Client: The target is an archaeal PIN domain-containing protein, and this site mixes greasy helical surfaces with acidic and basic side chains. How does a minibinder cover the former while accommodating the latter?

The target sequence is MIYADTDFFLALLKPNDWLKENAKKILQKYKGKITTSEVTFIELMLLAKRHNLDPIRLASSVMAICNIEDTKYLRAAFYIKEHNVNVFDAFHAANCNGKIISSDSVYDRLGIERINLRELEE

The starting binder is MEFTKEEKKVLEILSEAFEDEVWFFVEYFGDSDISEEELAKKAENLAKKIIELYKEINGDPSIDAEELAKKFAALFMSEYKEVLEELKKQ

The predicted pose of the binder on its target:
């Protein structure tokens, strides 16, 4: 397995990237052998609006290239696109398994149980 | 074919998520050993995952995820075949 940095996926997925042809050649040569991590998904989501890229497409494409089955990346992308949640909050929401400690009320709107760091119950 | 308001919203999400994916698949899978049946199943499975997430996050609206995913995959494969046909003319 060969780890790919964010810029490999960006080269493939941006409409016009000067490295796109080399990225395509690498994808074909190492098909099925490319891996990455959650860091790549976060970075791509941060760049999505700048490059006019759909968050759900970004997640599904990286998952397809790397044979990733964990749906948390799709969930994070869904929060970003459909609920206008910022990237870091979206990934916190995707990782928390329905309960979170936070001062931010955004998680309440997503139906996540929150231990309110700002106002403790007696 | 009539779709409910919720089904139309989900189909819009799917369309945007699959935008440019026909060309991506043609360039990477059209030159590979993947069958049309296998590609259709991959599209259906991805669509189903997105539909199930939509239902979970939006209060479990009445959507048949299996049926809608199959309908979407058929539309995707129709477009894929059209693009592949155009490339063979070149």
């Amino acid at each position: 397995m060969i780890y790919a940095d964010t810029d490999f996926f960006l080269a493939l997925l941006k409409p016009n990237d000067w490295l796109k042809e080399n990225a395509k050649k690498i994808l074909q040569k190492y098909k099925g052998k490319i891996t990455t991590s959650e860091v790549t998904f976060i970075e791509l989501m941060l760049l999505a609006k700048r490059h006019n890229l759909d968050p759900i497409r970004l997640a599904s494409s990286v998952m397809a290239i790397c044979n990733i089955e964990d749906t948390k990346y799709l969930r994070a992308a869904f929060y970003i696109k459909e609920h206008n949640v910022n990237v870091f909050d979206a990934f916190h929401a995707a990782n928390c398994n329905g309960k979170i400690i936070s001062s931010d009320s955004v998680y309440d709107r997503l139906g996540i149980e929150r231990i309110n760091l700002r106002e403790l119950e007696e | 074919m009539e779709f409910t308001k919720e089904e139309k919203k989900v189909l819009e999400i799917l369309s945007e998520a699959f935008e440019d994916e026909v060309w991506f698949f043609v360039e990477y899978f059209g030159d590979s050993d993947i069958s049309e049946e296998e590609l259709a199943k991959k599209a259906e499975n991805l669509a189903k995952k997105i539909i199930e997430l939509y239902k979970e996050i939006n209060g479990d609206p009445s959507i048949d995820a299996e049926e809608l995913a199959k309908k979407f995959a058929a539309l995707f494969m129709s477009e894929y075949k059209e693009v592949l046909e155009e490339l063979k003319k070149q």

Consultant: We can compare mutants, each with the current lead, initially that starting binder. All structures and binding effects here are computed predictions, not measurements. Swaps are always in the binder, and the residues they contact belong to the target.

Client: What about valine in place of both Phe24 and Lys49, with histidine in place of Asn58? Phe24 rests on target Ile65, Lys49 pairs with Glu69 and touches Leu74, and Asn58 grazes Phe78 and His83.

Consultant: They are predicted to be tolerated, leaving the lead unchanged. Val24 keeps Ile65, Val49 meets Thr71 and Leu74, and His58 hydrogen-bonds to Glu82. These contacts may offset the lost salt bridges.

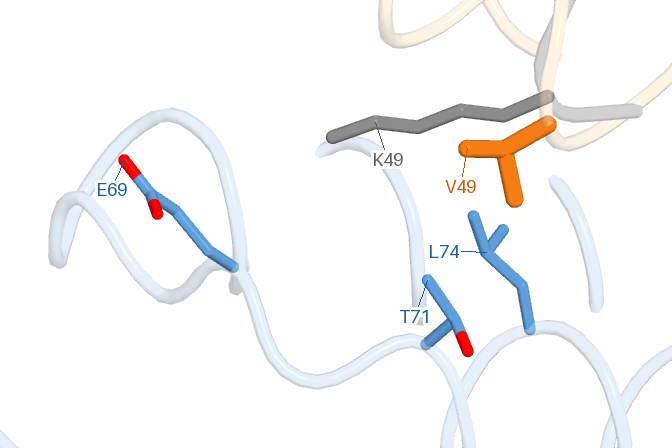
Valine in place of Lys49 near Glu69, Thr71 and Leu74, with the old side chain gray, the new one orange and target residues blue. In every panel, a dashed line is a polar contact in that particular model; a bond that most other predictions lack is treated as absent in the text.

Client: And asparagine in place of Lys9 and Lys49, with glutamate in place of Ala17? The lysines pair with target Glu82 and Glu69, and Ala17 touches Ile56.

Consultant: That is a predicted loss. Both salt bridges disappear. Glu17 pairs with target Lys81 but lies against Asp54, where like charges probably repel.

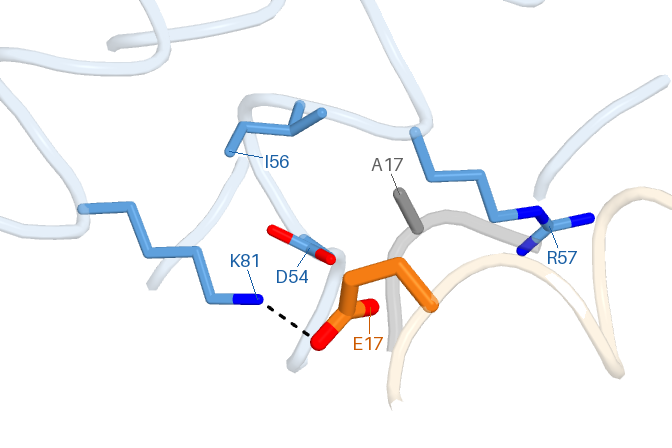
Glutamate in place of Ala17, near target Asp54, Ile56, Arg57 and Lys81.

Client: Consider phenylalanine in place of Leu53, lysine in place of Glu56 and valine in place of Ala65. Leu53 lies against target Leu74 and Arg75, Glu56 pairs with Arg75, and Ala65 has no lasting contact.

Consultant: These are predicted to destabilize the complex greatly. No reliable pose emerges, so crowding by the ring and repulsion from Arg75 are only guesses.

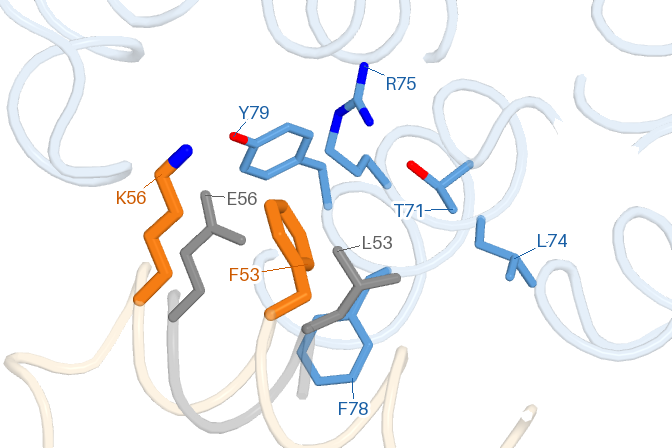
Phenylalanine in place of Leu53 and lysine in place of Glu56, near target Leu74, Arg75 and Phe78.

Client: Suppose those swaps at 53 and 56 come with valine in place of Ile13, which touches target Phe78 and Glu82?

Consultant: Again the predicted loss is large and the binding geometry uncertain. Suspicion falls on the shared pair.

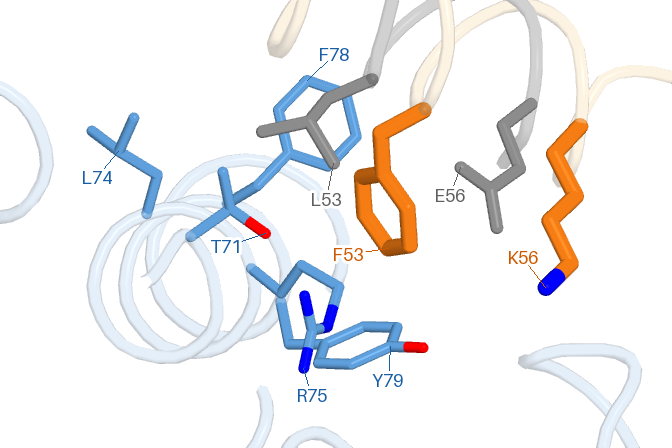
Phenylalanine in place of Leu53 and lysine in place of Glu56, beside target Thr71, Arg75 and Tyr79.

Client: How about arginine in place of Ala17, valine in place of Lys49 and methionine in place of Ile57? Ala17 touches target Ile56, Lys49 meets Glu69 and Leu74, and Ile57 contacts Phe78, Tyr79 and His83.

Consultant: The set is predicted to be damaging, though the pose is doubtful. Val49 appears in a tolerated mutant, so the other two swaps seem likelier causes.

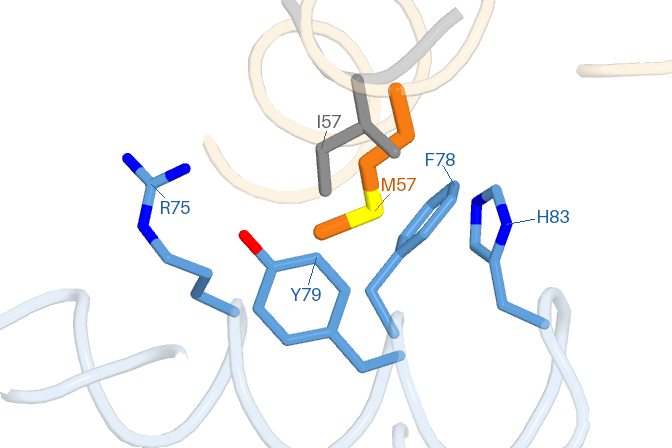
Methionine in place of Ile57, overlaid on the earlier design's pose near target Arg75, Phe78, Tyr79 and His83.

Client: Take leucine in place of Val10, valine in place of Ile13 and aspartate in place of Glu16. Val10 has no regular partner, Ile13 covers target Phe78 and Glu82, and Glu16 pairs with Lys81 near Asp54.

Consultant: A loss is predicted. Leu10 finds no partner and Asp16 keeps the same charged neighbors. Val13 only brushes the target, suggesting it is too short.

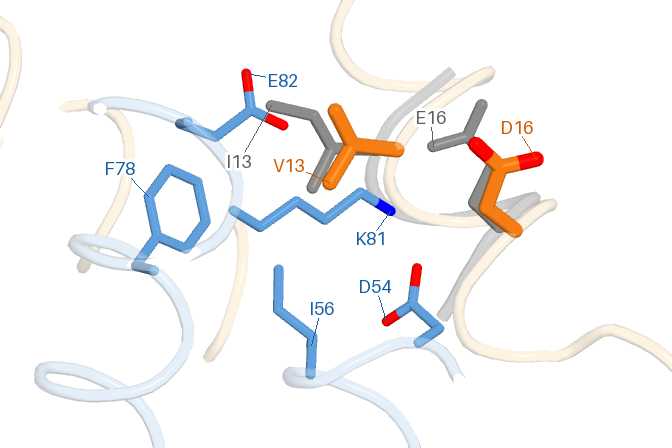
Valine in place of Ile13 and aspartate in place of Glu16, near target Asp54, Phe78, Lys81 and Glu82.

Client: What of glutamate in place of Lys49, phenylalanine in place of Leu53 and aspartate in place of Asn58? The originals meet target Glu69 and Leu74, Leu74 and Arg75, and, faintly, Phe78 and His83.

Consultant: They are predicted to be severely damaging, with no trustworthy pose. Phe53 recurs, but Glu49 could also repel target Glu69.

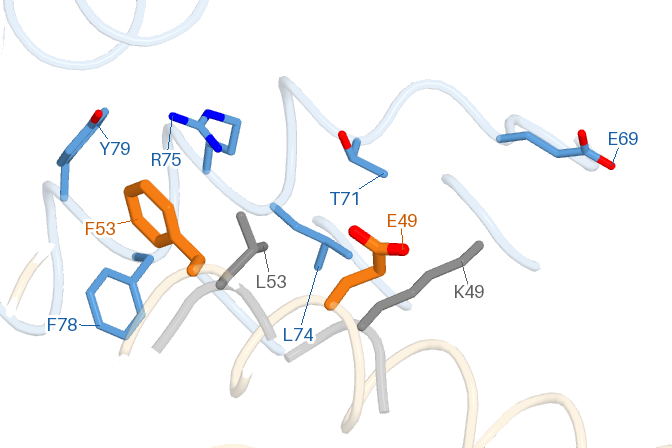
Phenylalanine in place of Leu53 and glutamate in place of Lys49, near target Glu69, Leu74 and Arg75.

Client: And arginine in place of Glu19, threonine in place of Phe29 and lysine in place of Glu56? The first two skim target Arg57 and Lys31, while Glu56 pairs with Arg75.

Consultant: This is predicted to destabilize the complex. Thr29 still skims Lys31, but Arg19 approaches the like-charged Arg57 and Lys56 loses its partner. Poorer charge matching is a plausible cause.

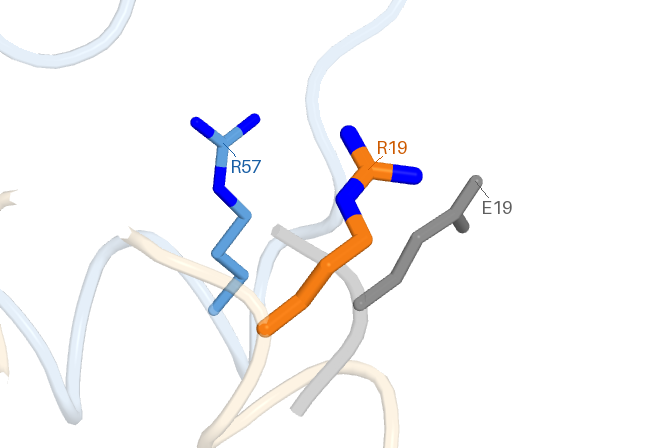
Arginine in place of Glu19, near target Arg57.

Client: At those same positions, what about aspartate in place of Glu19, glutamine in place of Phe29 and tryptophan in place of Glu56?

Consultant: That too is a predicted loss. Asp19 pairs with target Arg57, Gln29 loses contact, and Trp56 lies on Arg75 without a salt bridge. Binder Ile13, Ala17 and Glu21 shed contacts, perhaps outweighing the new pairing.

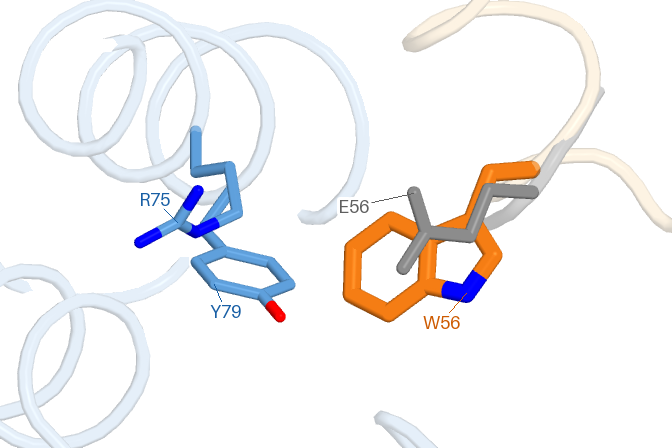
Tryptophan in place of Glu56, near target Arg75 and Tyr79.

Client: Consider leucine in place of Glu21, arginine in place of Lys49 and lysine in place of Glu56. Glu21 bonds to target Arg57 and Ser61, and the others pair with Glu69 and Arg75.

Consultant: A large loss is predicted, without a dependable pose. Removing two acids while adding a base may suit the target's arginines poorly.

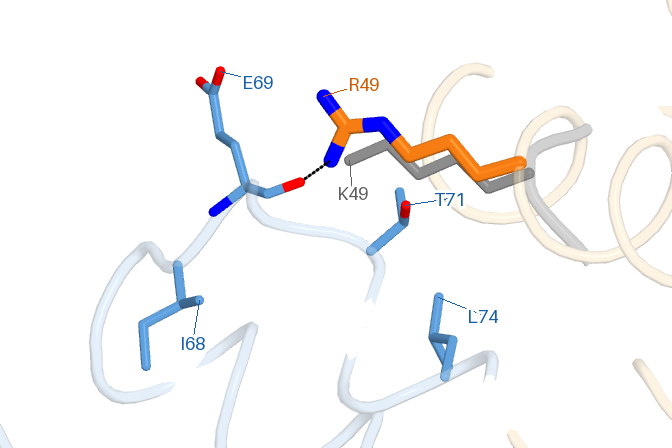
Arginine in place of Lys49, near target Glu69, Thr71 and Leu74.

Client: How about aspartate in place of Ser32, isoleucine in place of Tyr54 and alanine in place of Asn58? Tyr54 leans on target Phe78, Ser32 grazes Lys31, and Asn58 grazes Phe78 and His83.

Consultant: They are predicted to be damaging. Asp32 changes little and Ala58 loses contact. Ile54 still reaches Phe78, but binder Ile13 no longer does, so poorer coverage of that ring may contribute.

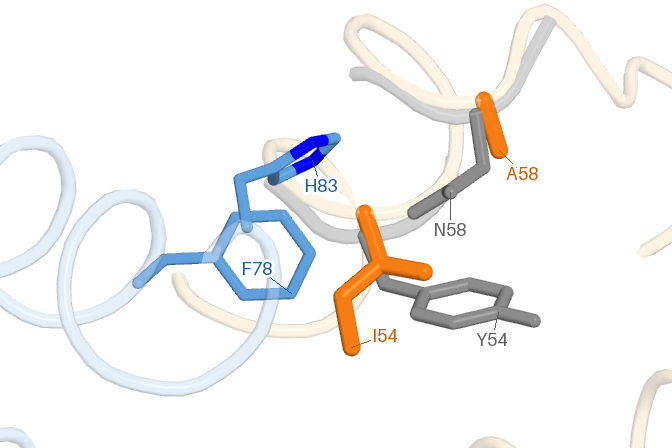
Isoleucine in place of Tyr54 and alanine in place of Asn58, near target Phe78 and His83.

Client: What of aspartate in place of Glu27, leucine in place of Asp33 and valine in place of Leu53? Glu27 engages target Lys24 and Gln28, Asp33 has no steady partner, and Leu53 touches Leu74 and Arg75.

Consultant: This is predicted to be advantageous and becomes the current lead. Val53 nestles among target Thr71, Leu74, Arg75 and Phe78, perhaps letting its helix sit closer. Leu33 adds packing on Gln28 and a backbone hydrogen bond with Lys31, while Asp27 touches Lys24 without a salt bridge. No single swap can take the credit.

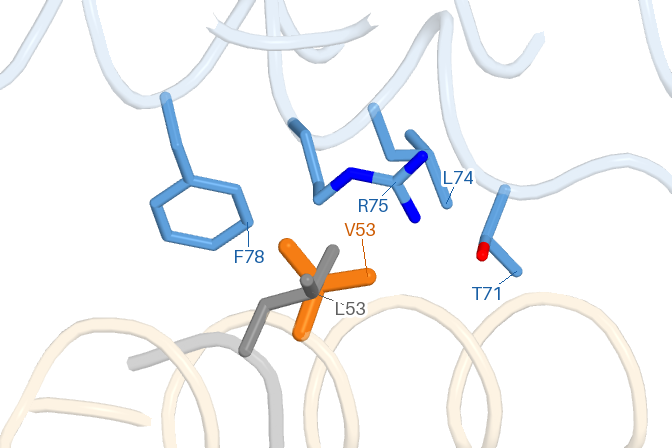
Valine in place of Leu53, among target Thr71, Leu74, Arg75 and Phe78.

Client: From there, take phenylalanine in place of Asp27 and Tyr54, with isoleucine in place of Leu33. Asp27 touches target Lys24, Tyr54 touches Phe78, and Leu33 meets Gln28 and Lys31.

Consultant: The predicted effect is roughly neutral, so the lead stays. Phe27 loses contact, but Ile33 and Phe54 keep their partners, suggesting the tyrosine hydroxyl is dispensable.

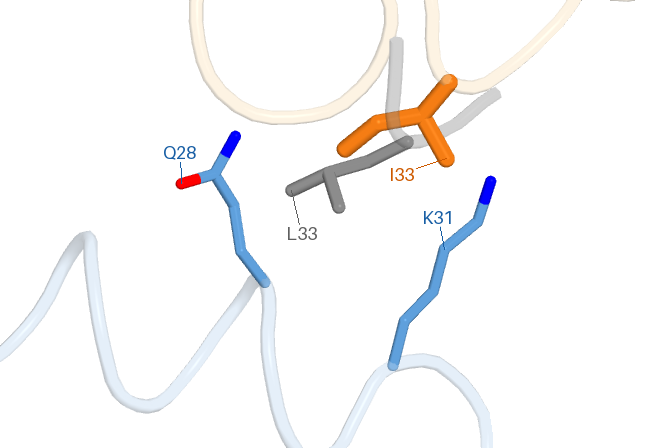
Isoleucine in place of Leu33, near target Gln28 and Lys31.

Client: And proline in place of Glu21, aspartate in place of Leu33 and phenylalanine in place of Val53? Glu21 now bonds to target Ser61, and the others hold the contacts just gained.

Consultant: The predicted loss is severe and the pose unresolved. Proline may disrupt the first helix, Asp33 probably forfeits packing, and Phe53 again may be too bulky.

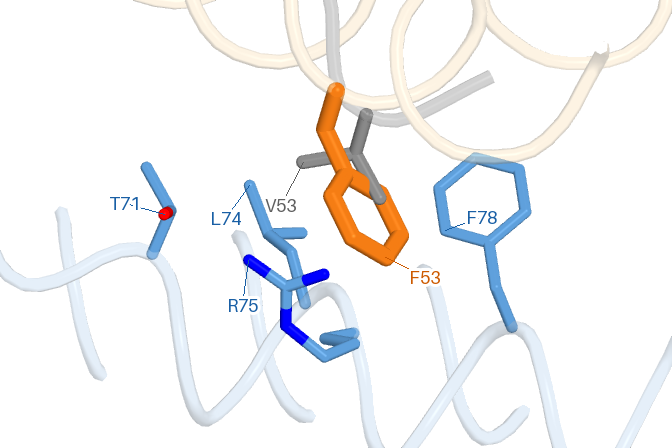
Phenylalanine in place of Val53, near target Thr71, Leu74, Arg75 and Phe78.

Client: What about isoleucine in place of Glu21, methionine in place of Phe24 and asparagine in place of Asp31? Glu21 bonds to target Ser61, Phe24 covers Leu12 and Ile65, and Asp31 has no lasting contact.

Consultant: Together they are predicted to stabilize the complex, and all carry forward. Ile21 packs against target Ser60, Ser61 and Ala64, Met24 keeps Ile65, and Asn31 stays unengaged. Nonpolar cover over those small residues may be worth more than the hydrogen bond.

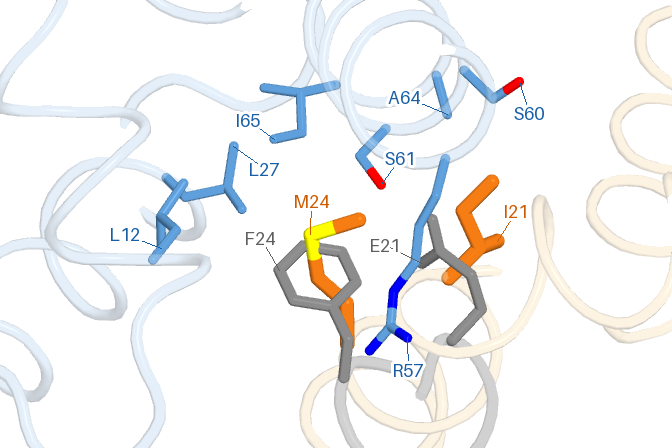
Isoleucine in place of Glu21 and methionine in place of Phe24, near target Ser60, Ser61, Ala64 and Ile65.

Client: Consider tryptophan in place of Glu19, glutamate in place of Trp23 and leucine in place of Lys49. Glu19 now pairs with target Arg57, Trp23 has no steady partner, and Lys49 pairs with Glu69 and touches Thr71.

Consultant: That is a predicted gain, making a new lead. Trp19 lies against target Arg57, Glu23 forms a backbone hydrogen bond with Lys24, and Leu49 packs on Glu69 and Thr71. Packing seemingly compensates for the lost salt bridges, though the swaps' separate effects are unknown.

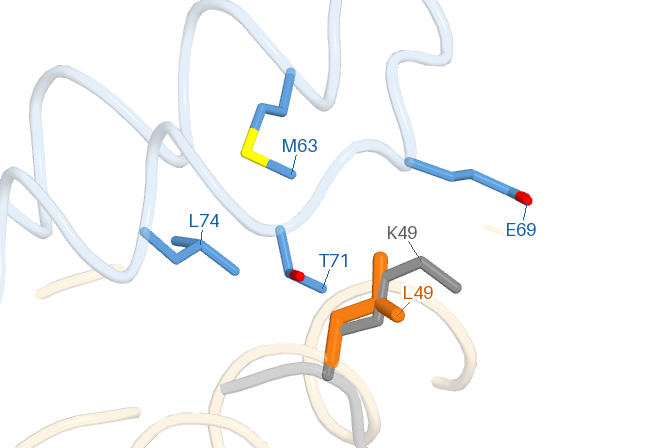
Leucine in place of Lys49, near target Met63, Glu69, Thr71 and Leu74.

Client: Which design is best overall?

Consultant: That lead, with a large predicted gain over the start and a confidently modelled interface. Its sequence is MEFTKEEKKVLEILSEAFWDIVEMFVDYFGNSLISEEELAKKAENLAKLIIEVYKEINGDPSIDAEELAKKFAALFMSEYKEVLEELKKQ

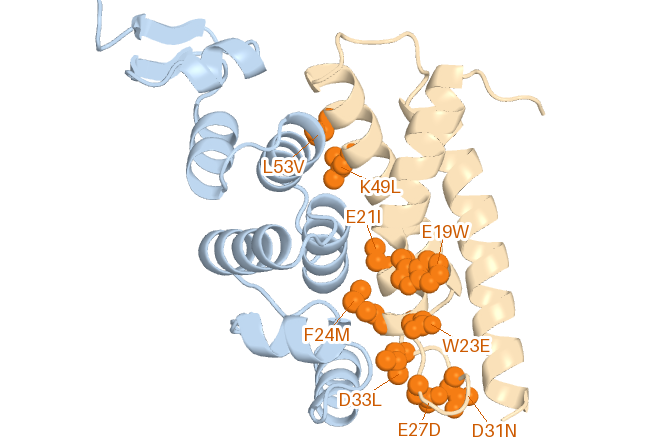
The whole final complex, with the target pale blue, the binder pale orange and side chains differing from the start as orange spheres.

Client: So what does this target want?

Consultant: The predictions favor nonpolar cover of target Phe78 and its neighbors by binder Ile13, Ile50, Tyr54 and Ile57, with compact Val53 between Thr71, Leu74, Arg75 and Phe78. Along the target's stretch from Ile56 to Ile65, they favor small Ala17 and hydrophobic Ile21, Met24 and Leu46. Leucines at 33 and 49 extend the packing. Polar partners complete it: binder Asp20 pairs with target Arg57, which Trp19 also covers, while Lys42, Asn45 and Asn58 hydrogen-bond to Asn67, Glu69 and Glu82.

Since every swap comes with others, the cautions are inferences. Avoid phenylalanine at binder position 53 above all, and be wary of large charged residues at 17, a shorter side chain at 13, proline at 21 and positive charges facing target Arg57 or Arg75.